Biochemist: The target is a phage head completion protein from Eubacteriales: MRLRNLKAYTLYKAKYVLDDERNQVLDGYEEIAHIYADIQPCKGEVKVQLYGKEITKYLTVYMNIQEGVEEGLYIEANGKYYEIQAIEKWQTHMRFDIKVVV

The starting antibody Fv, numbered sequentially along its heavy (H:) and light (L:) chains, is: VH: EVQLQQPGPVLVKPGPSVKISCKASGFKFTNYDMHWVKQSHGKSLEWIGLVQPKYDKIYYNQQFKGKATLTVDTSSSTAYMDLNSLTSEDSAVYYCTRTGPGRRNLYVWGTGTTVTVSS VL: QIVLTQSPALMAASPGEKVTITCSVSSSVNSKRFHWYQQKSETSPKPWIYGASNLESGVPVRFSGSGSGTSYSLTISSMEAEDAATYYCQQADMLPHTFGGGTKLEIK

The two are predicted to dock like this:
Amino acid sequence: MRLRNLKAYTLYKAKYVLDDERNQVLDGYEEIAHIYADIQPCKGEVKVQLYGKEITKYLTVYMNIQEGVEEGLYIEANGKYYEIQAIEKWQTHMRFDIKVVV
Amino acid sequence: EVQLQQPGPVLVKPGPSVKISCKASGFKFTNYDMHWVKQSHGKSLEWIGLVQPKYDKIYYNQQFKGKATLTVDTSSSTAYMDLNSLTSEDSAVYYCTRTGPGRRNLYVWGTGTTVTVSS
Amino acid sequence: QIVLTQSPALMAASPGEKVTITCSVSSSVNSKRFHWYQQKSETSPKPWIYGASNLESGVPVRFSGSGSGTSYSLTISSMEAEDAATYYCQQADMLPHTFGGGTKLEIK
């Protein structure tokens, strides 16, 4: 199956610094790769069962397999950052949900 | 100095193919995506496709799929575009370009190769 | 594919005049992936404005860019002879990447 409607996105790693009380605090995002993906609203009966009312906080990403795209990294879309969840891989492509960072 | 060197003008007959090189220097070749752009005489720029050498991935404009074949040779830091089944519609200037870091614009442009397909 | 329509296709301006070139995009694109290029005769296009509004190094401050979504513009506050060139807009948000048809700007 060939992917269609690919758009350009940026893959990020979170940056952390310590505050005055030695807690780790998010200090922004460091760009690590350019990716091309089809990102859609998270939907469907299985996803509703999985996320319930929080399903609106998730998007689903379809892209070609690319080294370095891993759970716990971030994608910026529509002015927001999203954290990559568990990744499903097939022979030529991968699919994963991403969750908005508040 | 960052450079993308392309061959000078070529004159070719209709029917066969032509392979255009793009020799990169002054940067780590595998760190950047390489794009190809066609500029027809008096016409707008058309995006042909890109190669990501780091991931061995190629993305084509559907309009050029089957017409253009994009490859890279990382050992020589050279990108290639092969145009097949040449017709007069393929007469144009062809550019290779490299993106700028984080900006996604076409930042470094090759010198351009004018291909003329004569009848 | 996303179609970019530049207006006007051809214009002329006297030194000191304000120039505005527009680029209409057939569906909304990320302005951070919207760019302008300047091309003079017999040369490669040059990056000019990136991310809709950021001037490339060496671009005179009389140039500015603005816009978002489906509507973008390039403005020269006071035309100079060296600004005569063809200007192209580009979206690099959706594949395939696409360009506008160009605006040829001449000096009177």

Structural biologist: All structures and binding effects here are predicted by computation rather than measured.

Biochemist: The first trial combines H:Q52W, L:R33L and L:M94F. H:Q52 grazes the target's H34, Y36 and Q66, L:R33 contacts A8 and hydrogen-bonds to T10, and L:M94 rests on K7. Is association less stable?

Structural biologist: Yes, much less in the prediction, with no reliable binding pose. The new aromatic rings may crowd the interface, though no single replacement can be blamed.

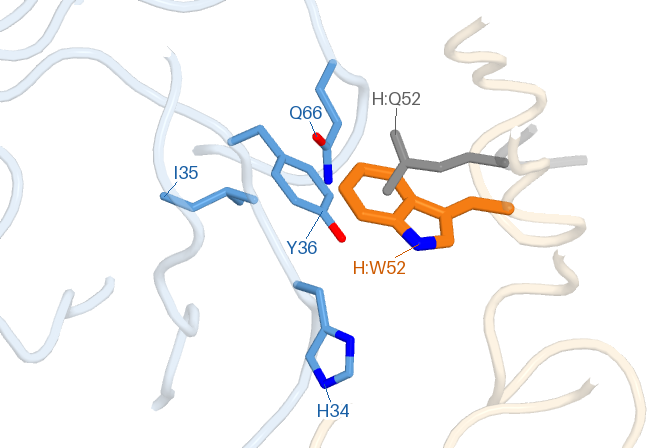
H:Q52W near H34, I35, Y36 and Q66, with old side chains gray, new ones orange and target residues blue. Throughout, dashed lines are the polar contacts of just the one model drawn; some don't hold up in repeat predictions, and the text doesn't count them.

Biochemist: What's the likely effect of H:Q52W with H:Y59E and L:R33T? H:Y59 lies against the target's L6 and Y36.

Structural biologist: Likely a large loss in binding, again without a settled pose. Glutamate may be a poor substitute for a ring covering those hydrophobic side chains.

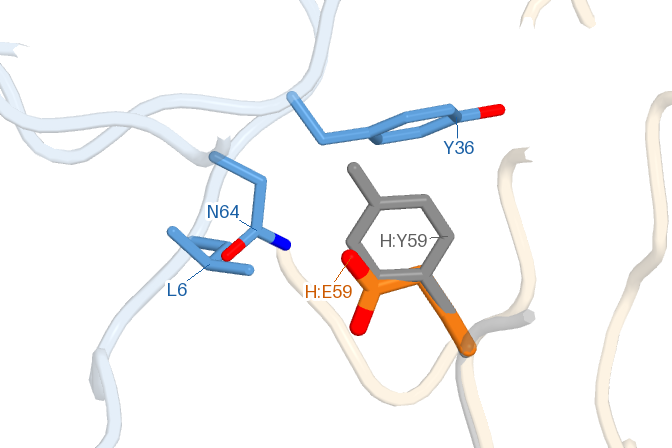
H:Y59E overlaid on the parent pose, near L6, Y36 and N64.

Biochemist: Is the effect of L:R33Q and L:D93Q on affinity positive, negative or null? L:D93 forms a salt bridge with K7 and a backbone hydrogen bond with A8.

Structural biologist: Predicted to be strongly negative, with the binding position uncertain. Removing the negative charge beside K7 could contribute.

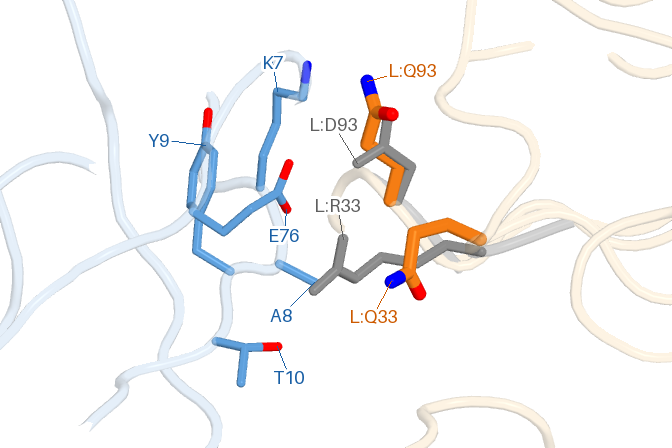
L:D93Q and L:R33Q overlaid on the parent pose, near K7, A8, Y9, T10 and E76.

Biochemist: H:R104 touches H34 and hydrogen-bonds to T10. L:L95 pairs its backbone with L6 and packs against L6 and Y36. Does binding survive H:R104N and L:L95V intact?

Structural biologist: No, it is predicted to weaken sharply, leaving no dependable pose. Both side chains shorten and may no longer reach their partners.

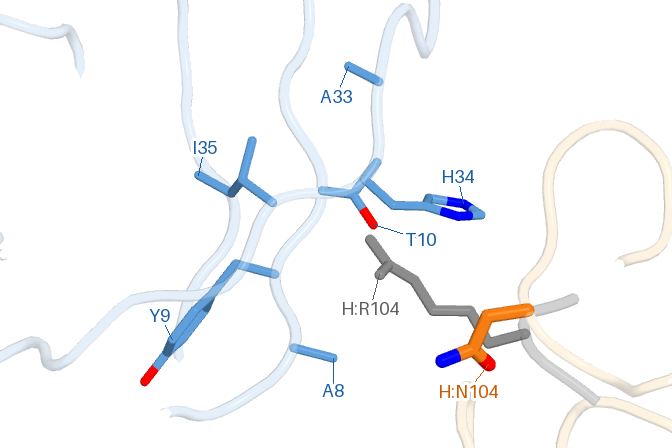
H:R104N near A8, Y9, T10, A33, H34 and I35.

Biochemist: Is binding diminished with H:D33E, H:K57Q and H:P101R? H:D33 skims H34 and Y36, H:K57 hydrogen-bonds to the I65 backbone, and H:P101 has no steady partner.

Structural biologist: No, predicted binding is enhanced, and this becomes the parent sequence. H:E33 packs against and hydrogen-bonds to both H34 and Y36. H:Q57 keeps the I65 bond and adds contact with N64, while H:R101 brushes E31. H:R104 loses its T10 bond. Glutamate's extra reach plausibly helps, but the three replacements share the credit.

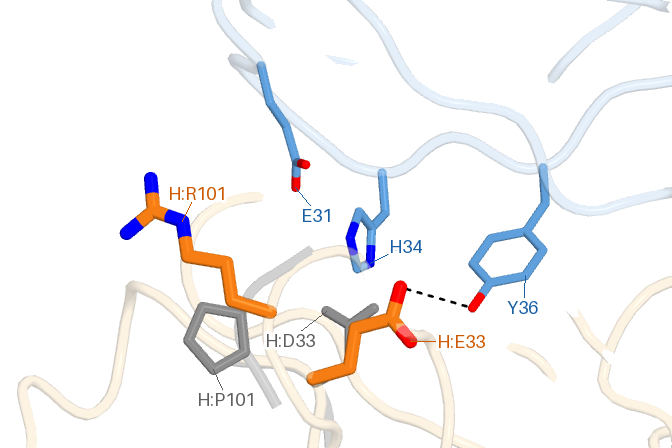
H:D33E and H:P101R near E31, H34 and Y36.

Biochemist: H:L50 sits against Y36, and L:R33 still contacts A8. Do H:L50Y and L:R33P make association less stable?

Structural biologist: Yes, far less by prediction, and no convincing pose emerges. Tyrosine may crowd Y36, and proline may distort the first light-chain binding loop.

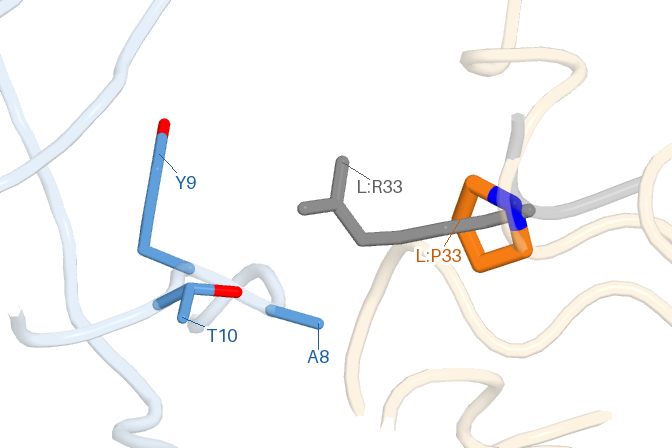
L:R33P near A8, Y9 and T10.

Biochemist: What's the likely effect of H:L50K with H:Y55F, whose tyrosine lies on Q66 and E67?

Structural biologist: Likely a large loss, with no trustworthy pose. Burying lysine's charge beside Y36 could be costly, and the missing tyrosine hydroxyl may also matter.

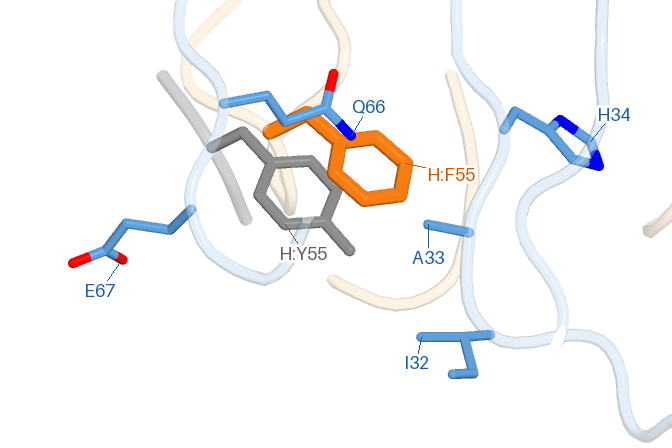
H:Y55F overlaid on the parent pose, near I32, A33, H34, Q66 and E67.

Biochemist: How does affinity respond to L:R33M and L:D93E, at the positions facing A8 and K7?

Structural biologist: Positively, in the prediction, and both enter the parent sequence. L:M33 only grazes A8. L:E93 keeps the backbone bond to A8 and packs against K7, without the salt bridge. The contacts don't explain the gain, but arginine at L:33 appears dispensable.

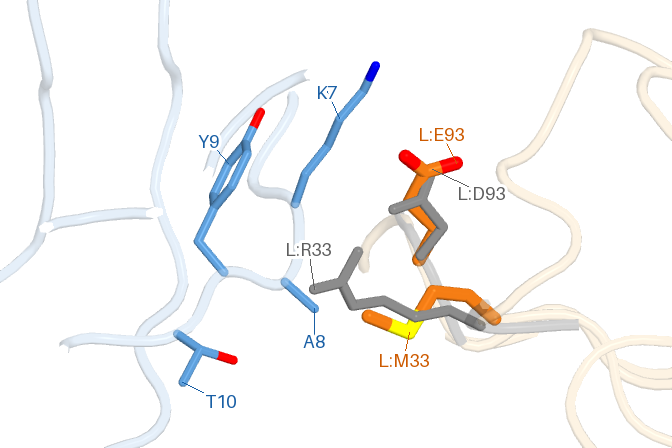
L:D93E and L:R33M near K7, A8, Y9 and T10.

Biochemist: Does binding survive H:E33D and H:L50E intact? Both current residues touch Y36, and H:E33 hydrogen-bonds to it and to H34.

Structural biologist: No, modelled binding weakens. H:D33 retains only the H34 bond, though H:E50 packs against and hydrogen-bonds to Y36. Neighbors gain some contacts, but H:Q57 loses its I65 bond and H:Y59 leaves L6. Two nearby acids may unsettle the fit around Y36.

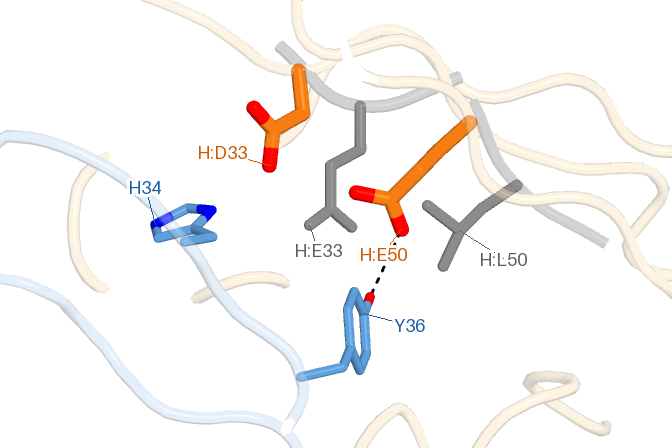
H:E33D and H:L50E near H34 and Y36.

Biochemist: Is binding diminished with H:E33R, H:Y59Q and H:R101F? The first two positions contact Y36, and H:R101 brushes E31.

Structural biologist: Yes, greatly, according to the prediction, and the pose is unresolved. Reversing the charge at H:33 and removing the H:59 ring probably disrupt the surroundings of Y36.

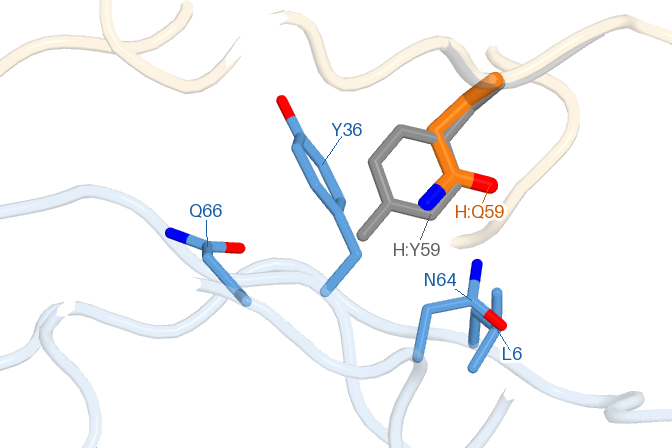
H:Y59Q overlaid on the parent pose, near L6, Y36, N64 and Q66.

Biochemist: L:A92 only just reaches A8, and H:L50 lies on Y36. Do H:L50R and L:A92L destabilize association?

Structural biologist: Yes, predicted stability falls steeply, with no clear pose. Arginine may be too large and charged for the leucine's place, and L:92 may have little spare room.

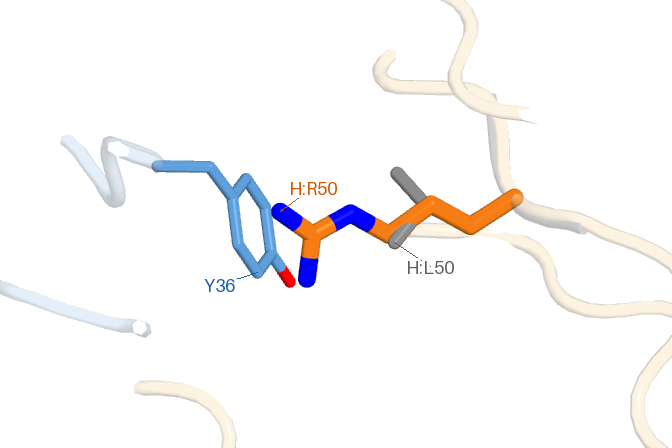
H:L50R overlaid on the parent pose, near Y36.

Biochemist: What's the likely effect of H:R103T and L:H97N? H:R103 has no lasting target contact, and L:H97 skims Y36.

Structural biologist: Likely a gain in binding, so the parent sequence takes both. Neither new residue steadily touches the target, and H:Y55 loses contact with E67. Any benefit is presumably indirect, perhaps through loop shape.

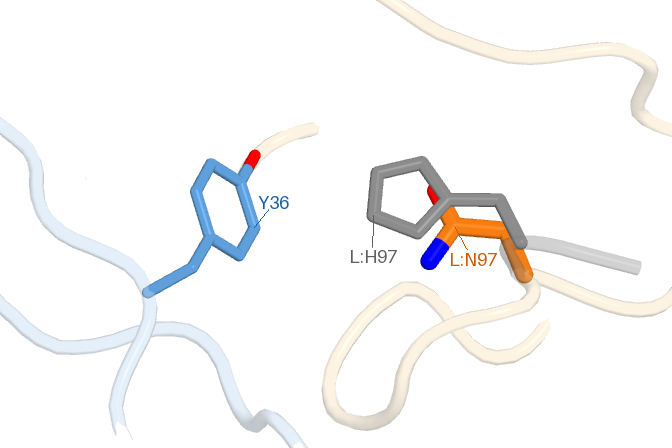
L:H97N near Y36.

Biochemist: Is the effect of H:Y59K, H:G102N and L:M33L positive, negative or null? H:Y59 covers L6 and Y36, H:G102 grazes T10, E31 and H34, and L:M33 grazes A8.

Structural biologist: Negative for predicted affinity. H:K59 keeps L6 and hydrogen-bonds to N64 but loses Y36. H:N102 brushes only E31, and L:L33 still grazes A8. H:Q52 gains contact with Y36, while H:R104 trades a hydrogen bond to Y36 for one to H34. Losing the ring against Y36 is a plausible cause.

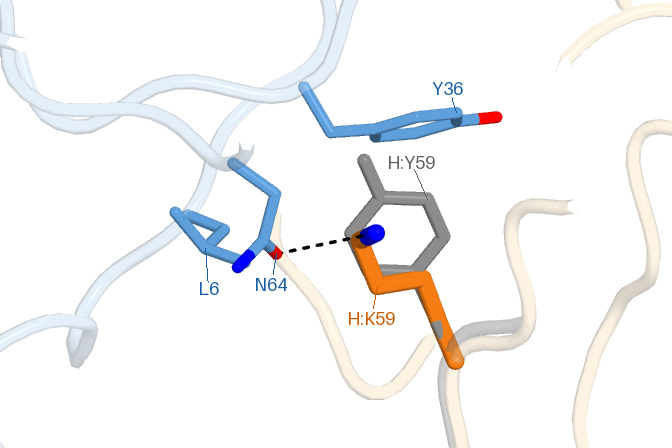
H:Y59K near L6, Y36 and N64.

Biochemist: H:E33 hydrogen-bonds to Y36, and H:Q52 now bonds to the H34 backbone. Does binding survive H:E33F and H:Q52Y intact?

Structural biologist: No, it is expected to weaken greatly. Both rings contact Q66, H:F33 packs against Y36, and H:Y52 bonds to the E67 backbone. However, both original hydrogen bonds disappear, as does one from H:R104 to the I35 backbone. Added packing apparently cannot replace that polar network.

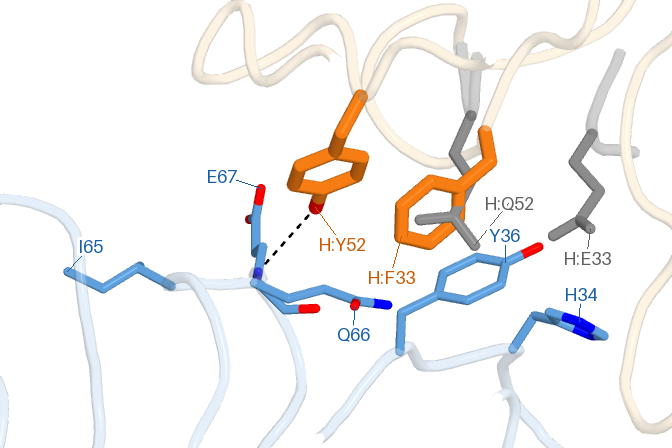
H:E33F and H:Q52Y near H34, Y36, I65, Q66 and E67.

Biochemist: Is binding diminished with H:G100H and L:A92F? These small residues lightly touch H34 and A8, respectively.

Structural biologist: Yes, severely in the model. H:H100 finds no steady partner. L:F92 reaches Y36 and H:Y55 gains A33, but H:R104 loses its I35 bond and L:E93 its packing on K7. The extra bulk seems to displace useful neighbors.

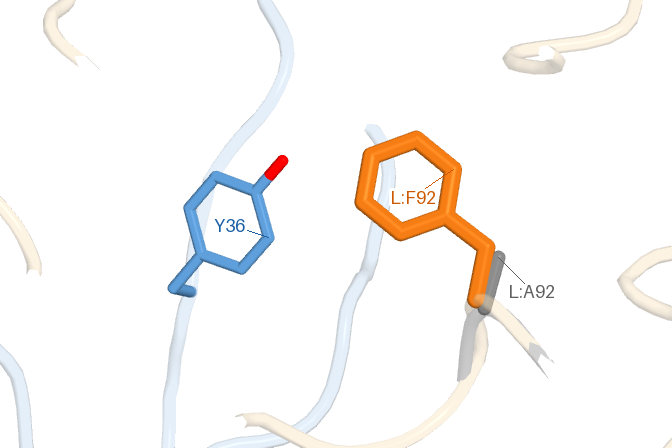
L:A92F near Y36.

Biochemist: Do H:Y55T and L:L95Y make association less stable? H:Y55 rests on Q66, and L:L95 on L6 and Y36.

Structural biologist: Yes, computed stability drops sharply, and no credible pose remains. Threonine may fall short of Q66, while tyrosine may overfill the leucine's space.

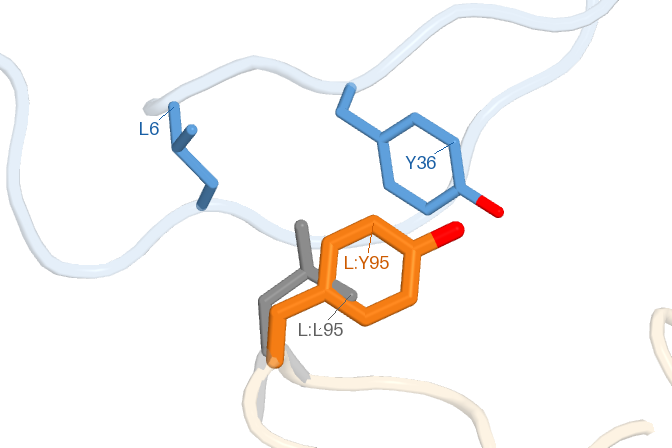
L:L95Y overlaid on the parent pose, near L6 and Y36.

Biochemist: What's the likely effect of H:E33L, L:E93Q and L:L95I? The current residues hold Y36, K7 and A8, and L6 and Y36, respectively.

Structural biologist: Likely a large loss, with the pose undetermined. Two acids disappear, including the one bonded to Y36. Isoleucine, like valine earlier, branches close to the backbone and may fit poorly against L6.

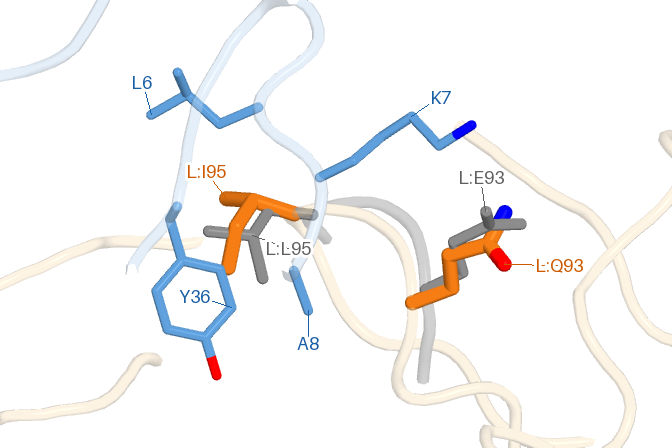
L:E93Q and L:L95I near L6, K7, A8 and Y36.

Biochemist: Which design comes out best overall?

Structural biologist: The one carrying H:D33E, H:K57Q, H:P101R, H:R103T, L:R33M, L:D93E and L:H97N. It is predicted to bind far better than the start, with a well-defined interface: VH: EVQLQQPGPVLVKPGPSVKISCKASGFKFTNYEMHWVKQSHGKSLEWIGLVQPKYDQIYYNQQFKGKATLTVDTSSSTAYMDLNSLTSEDSAVYYCTRTGRGTRNLYVWGTGTTVTVSS VL: QIVLTQSPALMAASPGEKVTITCSVSSSVNSKMFHWYQQKSETSPKPWIYGASNLESGVPVRFSGSGSGTSYSLTISSMEAEDAATYYCQQAEMLPNTFGGGTKLEIK

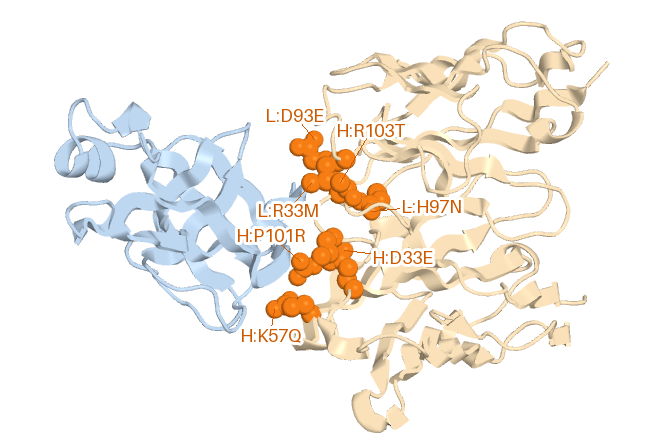
The final complex, with the target pale blue, the binder pale orange and side chains that differ from the start as orange spheres.

Biochemist: What does this target want from a binder?

Structural biologist: The predictions favor surrounding the target's Y36 with leucines at H:50 and L:95, tyrosine at H:59, and hydrogen bonds from H:E33 and H:R104. They also favor bonds to the target's backbone: L:L95 to L6, L:E93 to A8, H:R104 to Y9 and I35, H:Q52 to H34, and H:Q57 to I65. Around the edges, H:R101 forms a salt bridge with E31, H:Y55 covers Q66, and K7 is flanked by L:M94 and an acid at L:93.

They disfavor charge or extra bulk at H:50, aromatic rings at H:52, enlarging L:92 or H:100, removing the acids at H:33 and L:93, and replacing H:Y59 or L:L95. Because every trial combines replacements, these preferences at individual positions remain inferences.